Scientist: The target is a flavin reductase family protein from a Chloroflexota bacterium: MFVNSLAAYDLGGRLIDPQLYLDVMANFPSGVVVVTAYGPDGLPRGLTVSAFCAVSLDPPLALACIAKNSNTLPAVQHTNGFTANILATGREQLARRMATKLSDKFDGIAWARTKSGLGGPVMEEDAAAYAVCTLQQTIEAGDHWILIGDVIDGGHLPGVTPMVYSRREYRPL

The starting design is an 82-residue minibinder: SDGTIYIFDEDGNLYAFDAETGELTLLEKDYLDGPPIDAAALGSPNYLFLTNEQIEELEEFETAEEALEFLEEIMRRYRRNR

Where do they meet?

Colleague: A binder loop lies against target Ala99 to Leu102, and the following helix reaches target Thr48, Val49, Tyr165 and Tyr170. Later binder segments meet the target helix around Gln19. All structures and binding outcomes here are computational estimates, not measurements.

Scientist: Take Pro35Gly/Ala41Phe/Leu42Phe. Loop residue Pro35 rests on target Ala67 and His144. In the first helix, Ala41 grazes target Ala99, and Leu42 grazes Tyr165 and Arg168.

Colleague: This candidate is predicted to bind better and becomes the parent sequence. Phe41 settles among target Thr48, Val49, Ser50, Tyr165 and Tyr170, while Phe42 meets Arg96 and Ala99. Burying aromatic rings probably helps, though no edit is isolated.

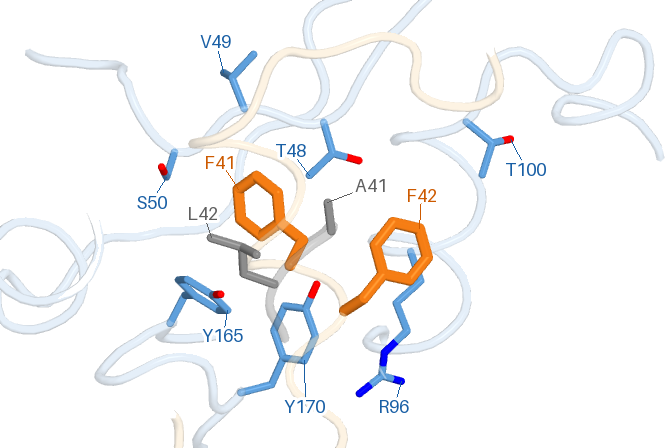
Ala41Phe/Leu42Phe near target Val49, Arg96 and Tyr170, with old side chains gray, new ones orange and target residues blue. Only one of the repeated predictions is pictured each time, with dashes for its possible hydrogen bonds; a bond that most other predictions lack is treated as absent in the text.

Scientist: What about Leu32Met/Gly35Glu in the loop? Leu32 brushes target Ala99 and Lys101, and Gly35 brushes Ala67.

Colleague: A large predicted loss, with no reliable placement on the target. Glutamate may crowd the loop, but there are no contacts to confirm that.

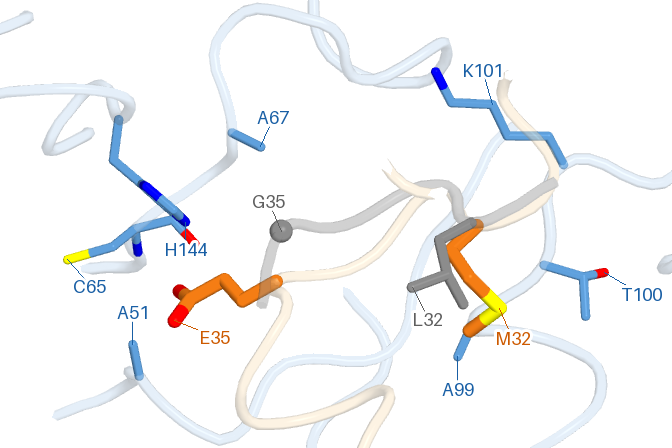
Leu32Met/Gly35Glu near target Ala67, Ala99 and Lys101.

Scientist: And Asp30Lys/Asp33Met/Leu50Pro? The loop aspartates form salt bridges with target Lys101 and Lys105, respectively, and Asp33 hydrogen-bonds to target Ser70. Strand residue Leu50 skims target Gln19.

Colleague: It is far less likely to bind, by the model, and its position is uncertain. Removing charge partners for the lysines could explain this, as could putting proline in a strand.

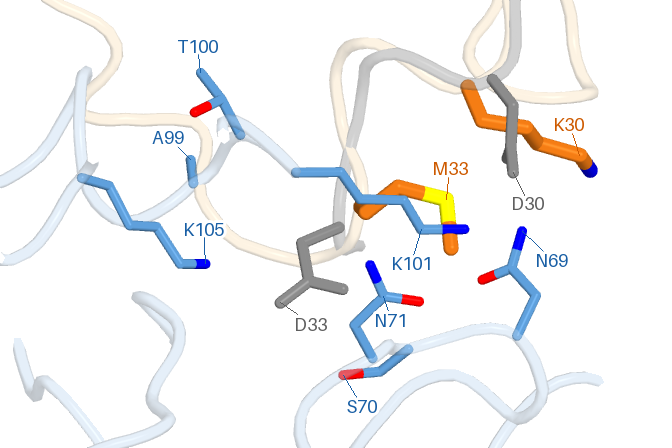
Asp30Lys/Asp33Met overlaid on the parent's pose, near target Ser70, Lys101 and Lys105.

Scientist: How does Pro36Gly/Asp38Gln/Ala39Ser fare, where loop meets helix? Pro36 grazes target Leu22 and Asp143, Asp38 grazes the Thr48 region, and Ala39 has no lasting contact.

Colleague: It is expected to be a stronger binder and is carried forward. Gln38 hydrogen-bonds to the target's Thr48 backbone and touches Ala99, while Gly36 and Ser39 have no stable partners. Glycine's flexibility may also help the loop settle.

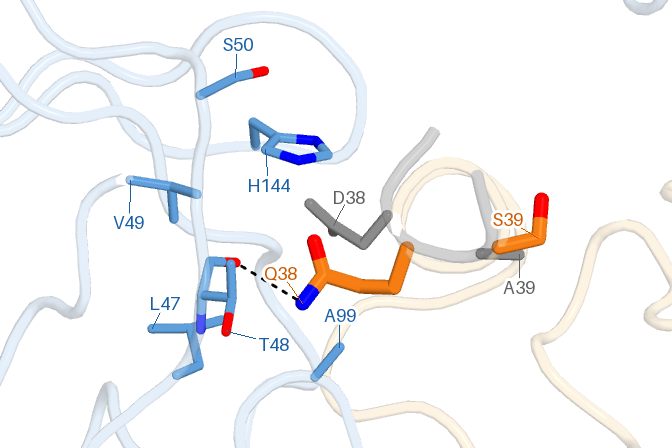
Asp38Gln/Ala39Ser near target Thr48, Val49 and Ala99.

Scientist: Consider Glu10Ser/Gly34Met/Gly43Leu. Their contacts are faint: loop residue Glu10 with target Pro18, Gly34 with target Ala67, Asn69 and Lys101, and helical Gly43 with target Arg168.

Colleague: A predicted gain, making this the parent sequence. The binder shifts, Leu43 lies against target Arg96 and Thr100, and Met34 and Gly35 pair backbones with target Ala67 and Ser50. These additions plausibly outweigh hydrogen bonds lost by binder Asp33 and Gln38.

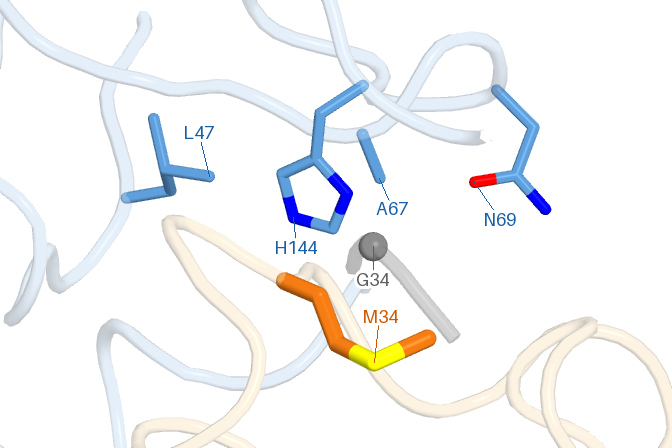
Gly34Met near target Leu47, Ala67 and Asn69.

Scientist: What of Phe41Leu/Arg77Glu? Phe41 now sits against target Leu22 and Arg168, its backbone bonded to Tyr165. Arg77, in the third helix, pairs with target Asp23.

Colleague: This is a much poorer predicted binder, without a dependable bound structure. Glutamate may repel target Asp23, and leucine may fit less well than the ring.

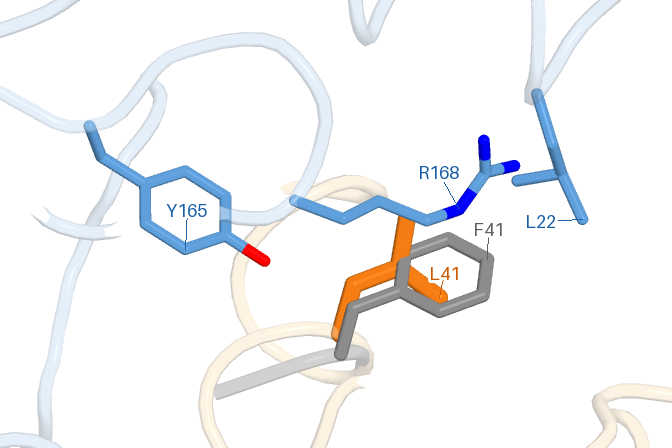
Phe41Leu near target Leu22, Tyr165 and Arg168.

Scientist: And Phe41Trp/Leu43Asn? Phe41 has those same partners, and Leu43 covers target Arg96 and Thr100.

Colleague: It is predicted to bind worse. Trp41 keeps the contacts, but Asn43 hardly reaches target Arg96, suggesting a cost from lost nonpolar packing. Tryptophan's bulk could contribute too.

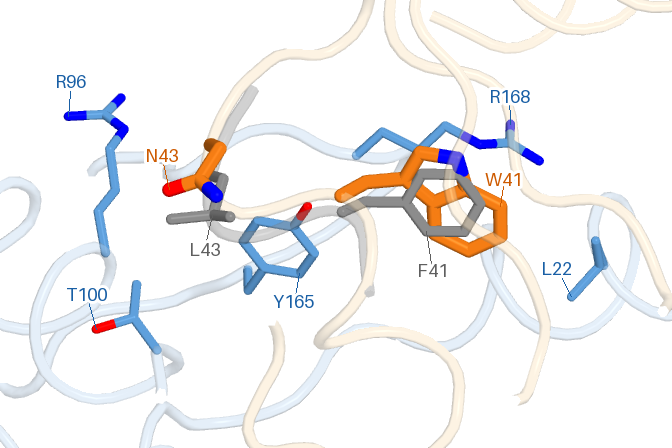
Phe41Trp/Leu43Asn near target Leu22, Arg96 and Arg168.

Scientist: What happens with Ala40Pro/Tyr78Gln? Ala40 has no persistent partner. Tyr78, in the third helix, hydrogen-bonds to target Gln19 and leans on Arg168.

Colleague: The candidate is more likely to bind, by the model, and both edits stay. Gln78 still touches target Arg168, and Pro40 remains unengaged. Binder Ile37 gains target Leu22, and the backbone of Phe42 bonds to target Tyr165, so the benefit may be indirect, perhaps from proline steadying the helix's first turn.

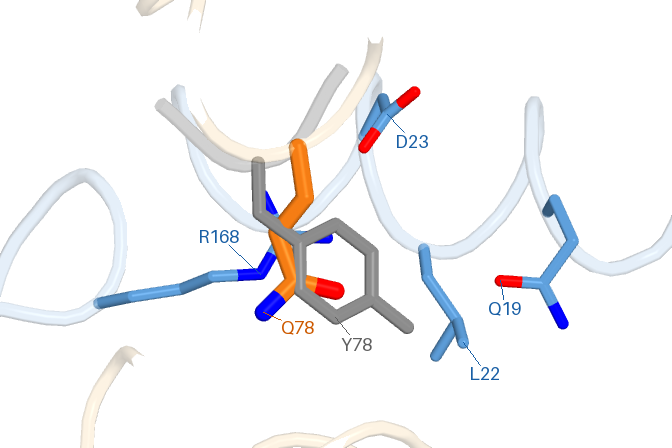
Tyr78Gln near target Gln19, Asp23 and Arg168.

Scientist: Take Phe41Asp/Phe42Leu/Gln78Lys. Phe41 and Gln78 both touch target Arg168. Phe42 now fills a pocket of target Val32, Thr48, Val49, Ser50, Ala99, Tyr165 and Tyr170.

Colleague: A weaker binder is expected. Asp41 gains a salt bridge to target Arg168, but Lys78 brings a like charge near that arginine, and Leu42 packs against only the tyrosines. The emptier pocket and repulsion probably outweigh the bridge.

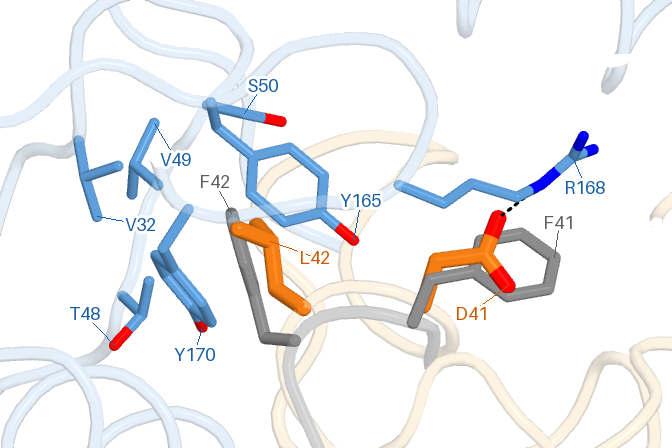
Phe41Asp/Phe42Leu near target Val32, Tyr165, Arg168 and Tyr170.

Scientist: How about Phe41Trp/Arg77Trp? Phe41 contacts target Leu22 and Arg168, while Arg77 now forms a salt bridge with target Asp17.

Colleague: That gives a predicted loss. Trp41 again adds no partners, and Trp77 trades the bridge for packing against target Gln19, Leu20 and Asp23. This acidic patch may prefer a positive side chain.

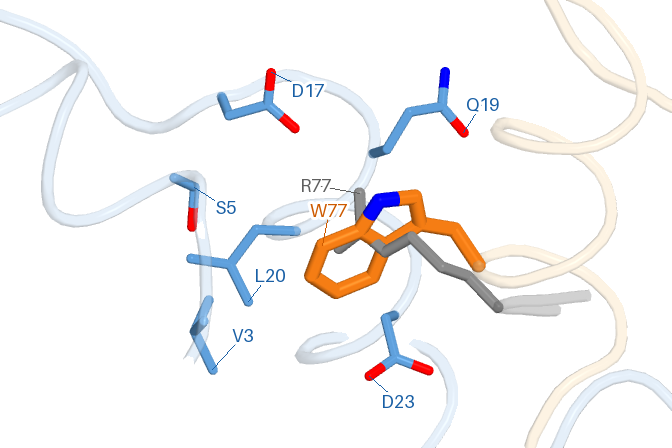
Arg77Trp near target Asp17, Gln19, Leu20 and Asp23.

Scientist: And Leu32Ala/Asp33Tyr/Phe49Tyr? Leu32 skims target Ala99 and Lys101, and Asp33 bonds with target Ser70, Asn71, Ala99 and Lys105. Strand residue Phe49 meets target Gln19 and Leu22.

Colleague: It is predicted to bind far worse, and no convincing complex emerges. Bulky, neutral tyrosine probably cannot reproduce Asp33's polar network, consistent with the earlier methionine candidate.

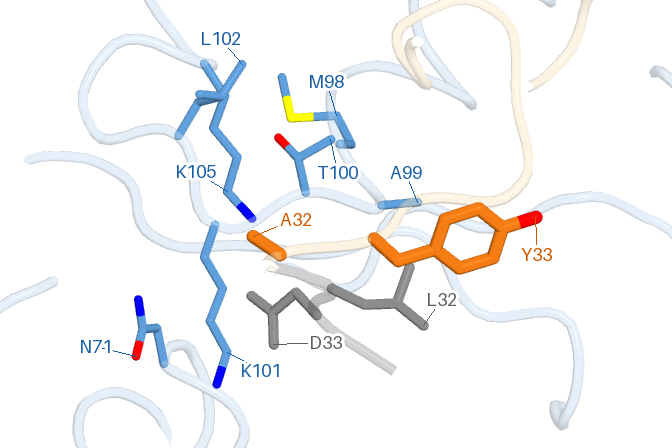
Leu32Ala/Asp33Tyr overlaid on the parent's pose, near target Asn71, Ala99 and Lys105.

Scientist: What about Ile37Phe/Phe41Ala/Phe42Leu? Loop residue Ile37 nestles against target Tyr21, Leu22 and Met25, Phe41 shares Leu22, and Phe42 occupies the pocket.

Colleague: The predicted loss is large. Phe37 keeps target Leu22 but turns toward Asp143 and His144. Ala41 retains only its backbone bond, and Leu42 scarcely meets the pocket. The hydrophobic center of the interface seems to come apart.

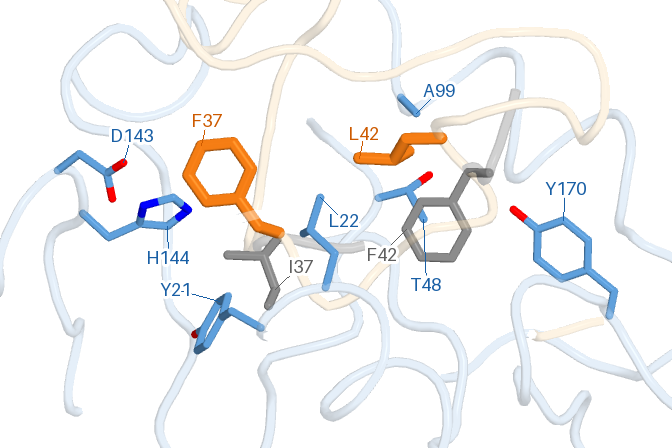
Ile37Phe/Phe42Leu near target Tyr21, Leu22, His144 and Tyr170.

Scientist: Consider Phe41Ala/Phe42Tyr, changing the ring beside target Leu22 and the ring in the pocket.

Colleague: This is expected to be a much weaker binder. Ala41 only grazes target Ala99, and Tyr42 holds no stable contact. The pocket may not accommodate a hydroxyl, though removing the neighboring ring could also be responsible.

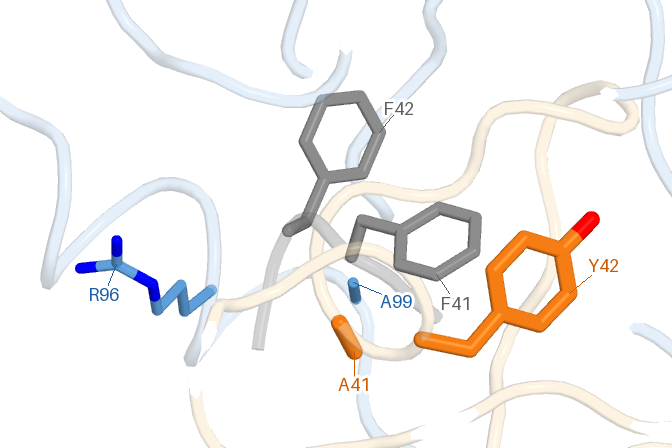
Phe41Ala/Phe42Tyr near target Arg96 and Ala99, with the parent overlaid on the new pose.

Scientist: And Met34Gly/Phe42Leu/Gln78Tyr? Met34 pairs backbones with target Ala67, Phe42 fills the pocket, and Gln78 touches target Arg168.

Colleague: By the model, it is much less likely to bind. Gly34 and Tyr78 preserve those contacts, but Leu42 loses target Val32, Val49 and Ser50. An underfilled pocket is a likely cause, although two previously retained edits are also undone.

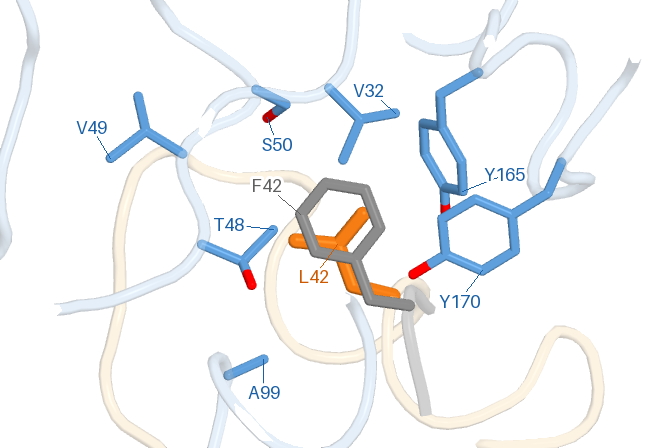
Phe42Leu near target Val32, Val49, Ser50 and Tyr170.

Scientist: How does Gln38Leu/Asn46Asp fare? Gln38 now lightly touches target Leu22, Met25, Ala26 and nearby residues. Loop residue Asn46 has no regular partner.

Colleague: It is a better predicted binder and becomes the parent sequence. Leu38 rests on target Ala26, and binder Asn81 gains packing against target Asp23. Leucine plausibly suits that nonpolar helix face, while the contacts reveal no role for Asp46.

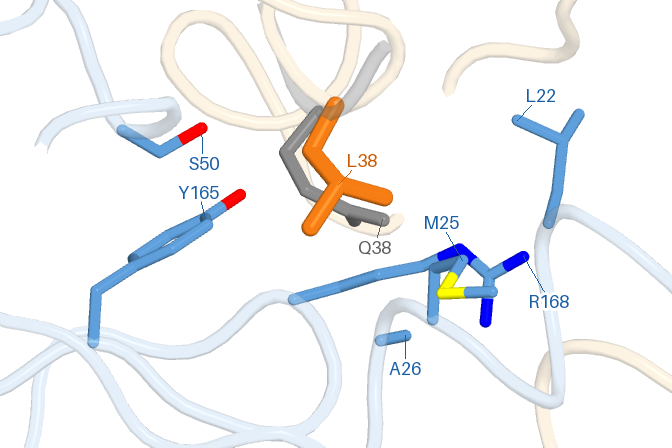
Gln38Leu near target Leu22, Met25 and Ala26.

Scientist: Which design comes out best overall?

Colleague: That candidate, which has a confidently modelled interface and is predicted to bind far better than the start: SDGTIYIFDSDGNLYAFDAETGELTLLEKDYLDMGGILSPFFLSPDYLFLTNEQIEELEEFETAEEALEFLEEIMRRQRRNR

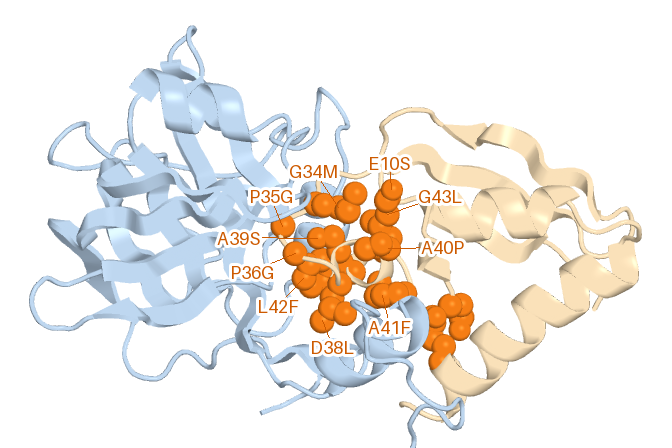
The final complex, with the target pale blue, the binder pale orange and side chains that differ from the start as orange spheres.

Scientist: So what does this target want from a binder?

Colleague: The predictions favor a hydrophobic center: binder Phe42 in the pocket by target Tyr165 and Tyr170, Ile37, Leu38 and Phe41 along the target's Leu22 helix, and Leu43 against target Arg96. They also favor binder Asp30 and Asp33 facing the target's lysines, glycine at 35 for close backbone pairing, and Arg77 near the acidic patch.

Because edits come in groups, these individual roles are inferences. Still, the predictions argue against replacing Asp33, exchanging either central phenylalanine for something smaller, larger or more polar, and placing positive charge beside target Arg168.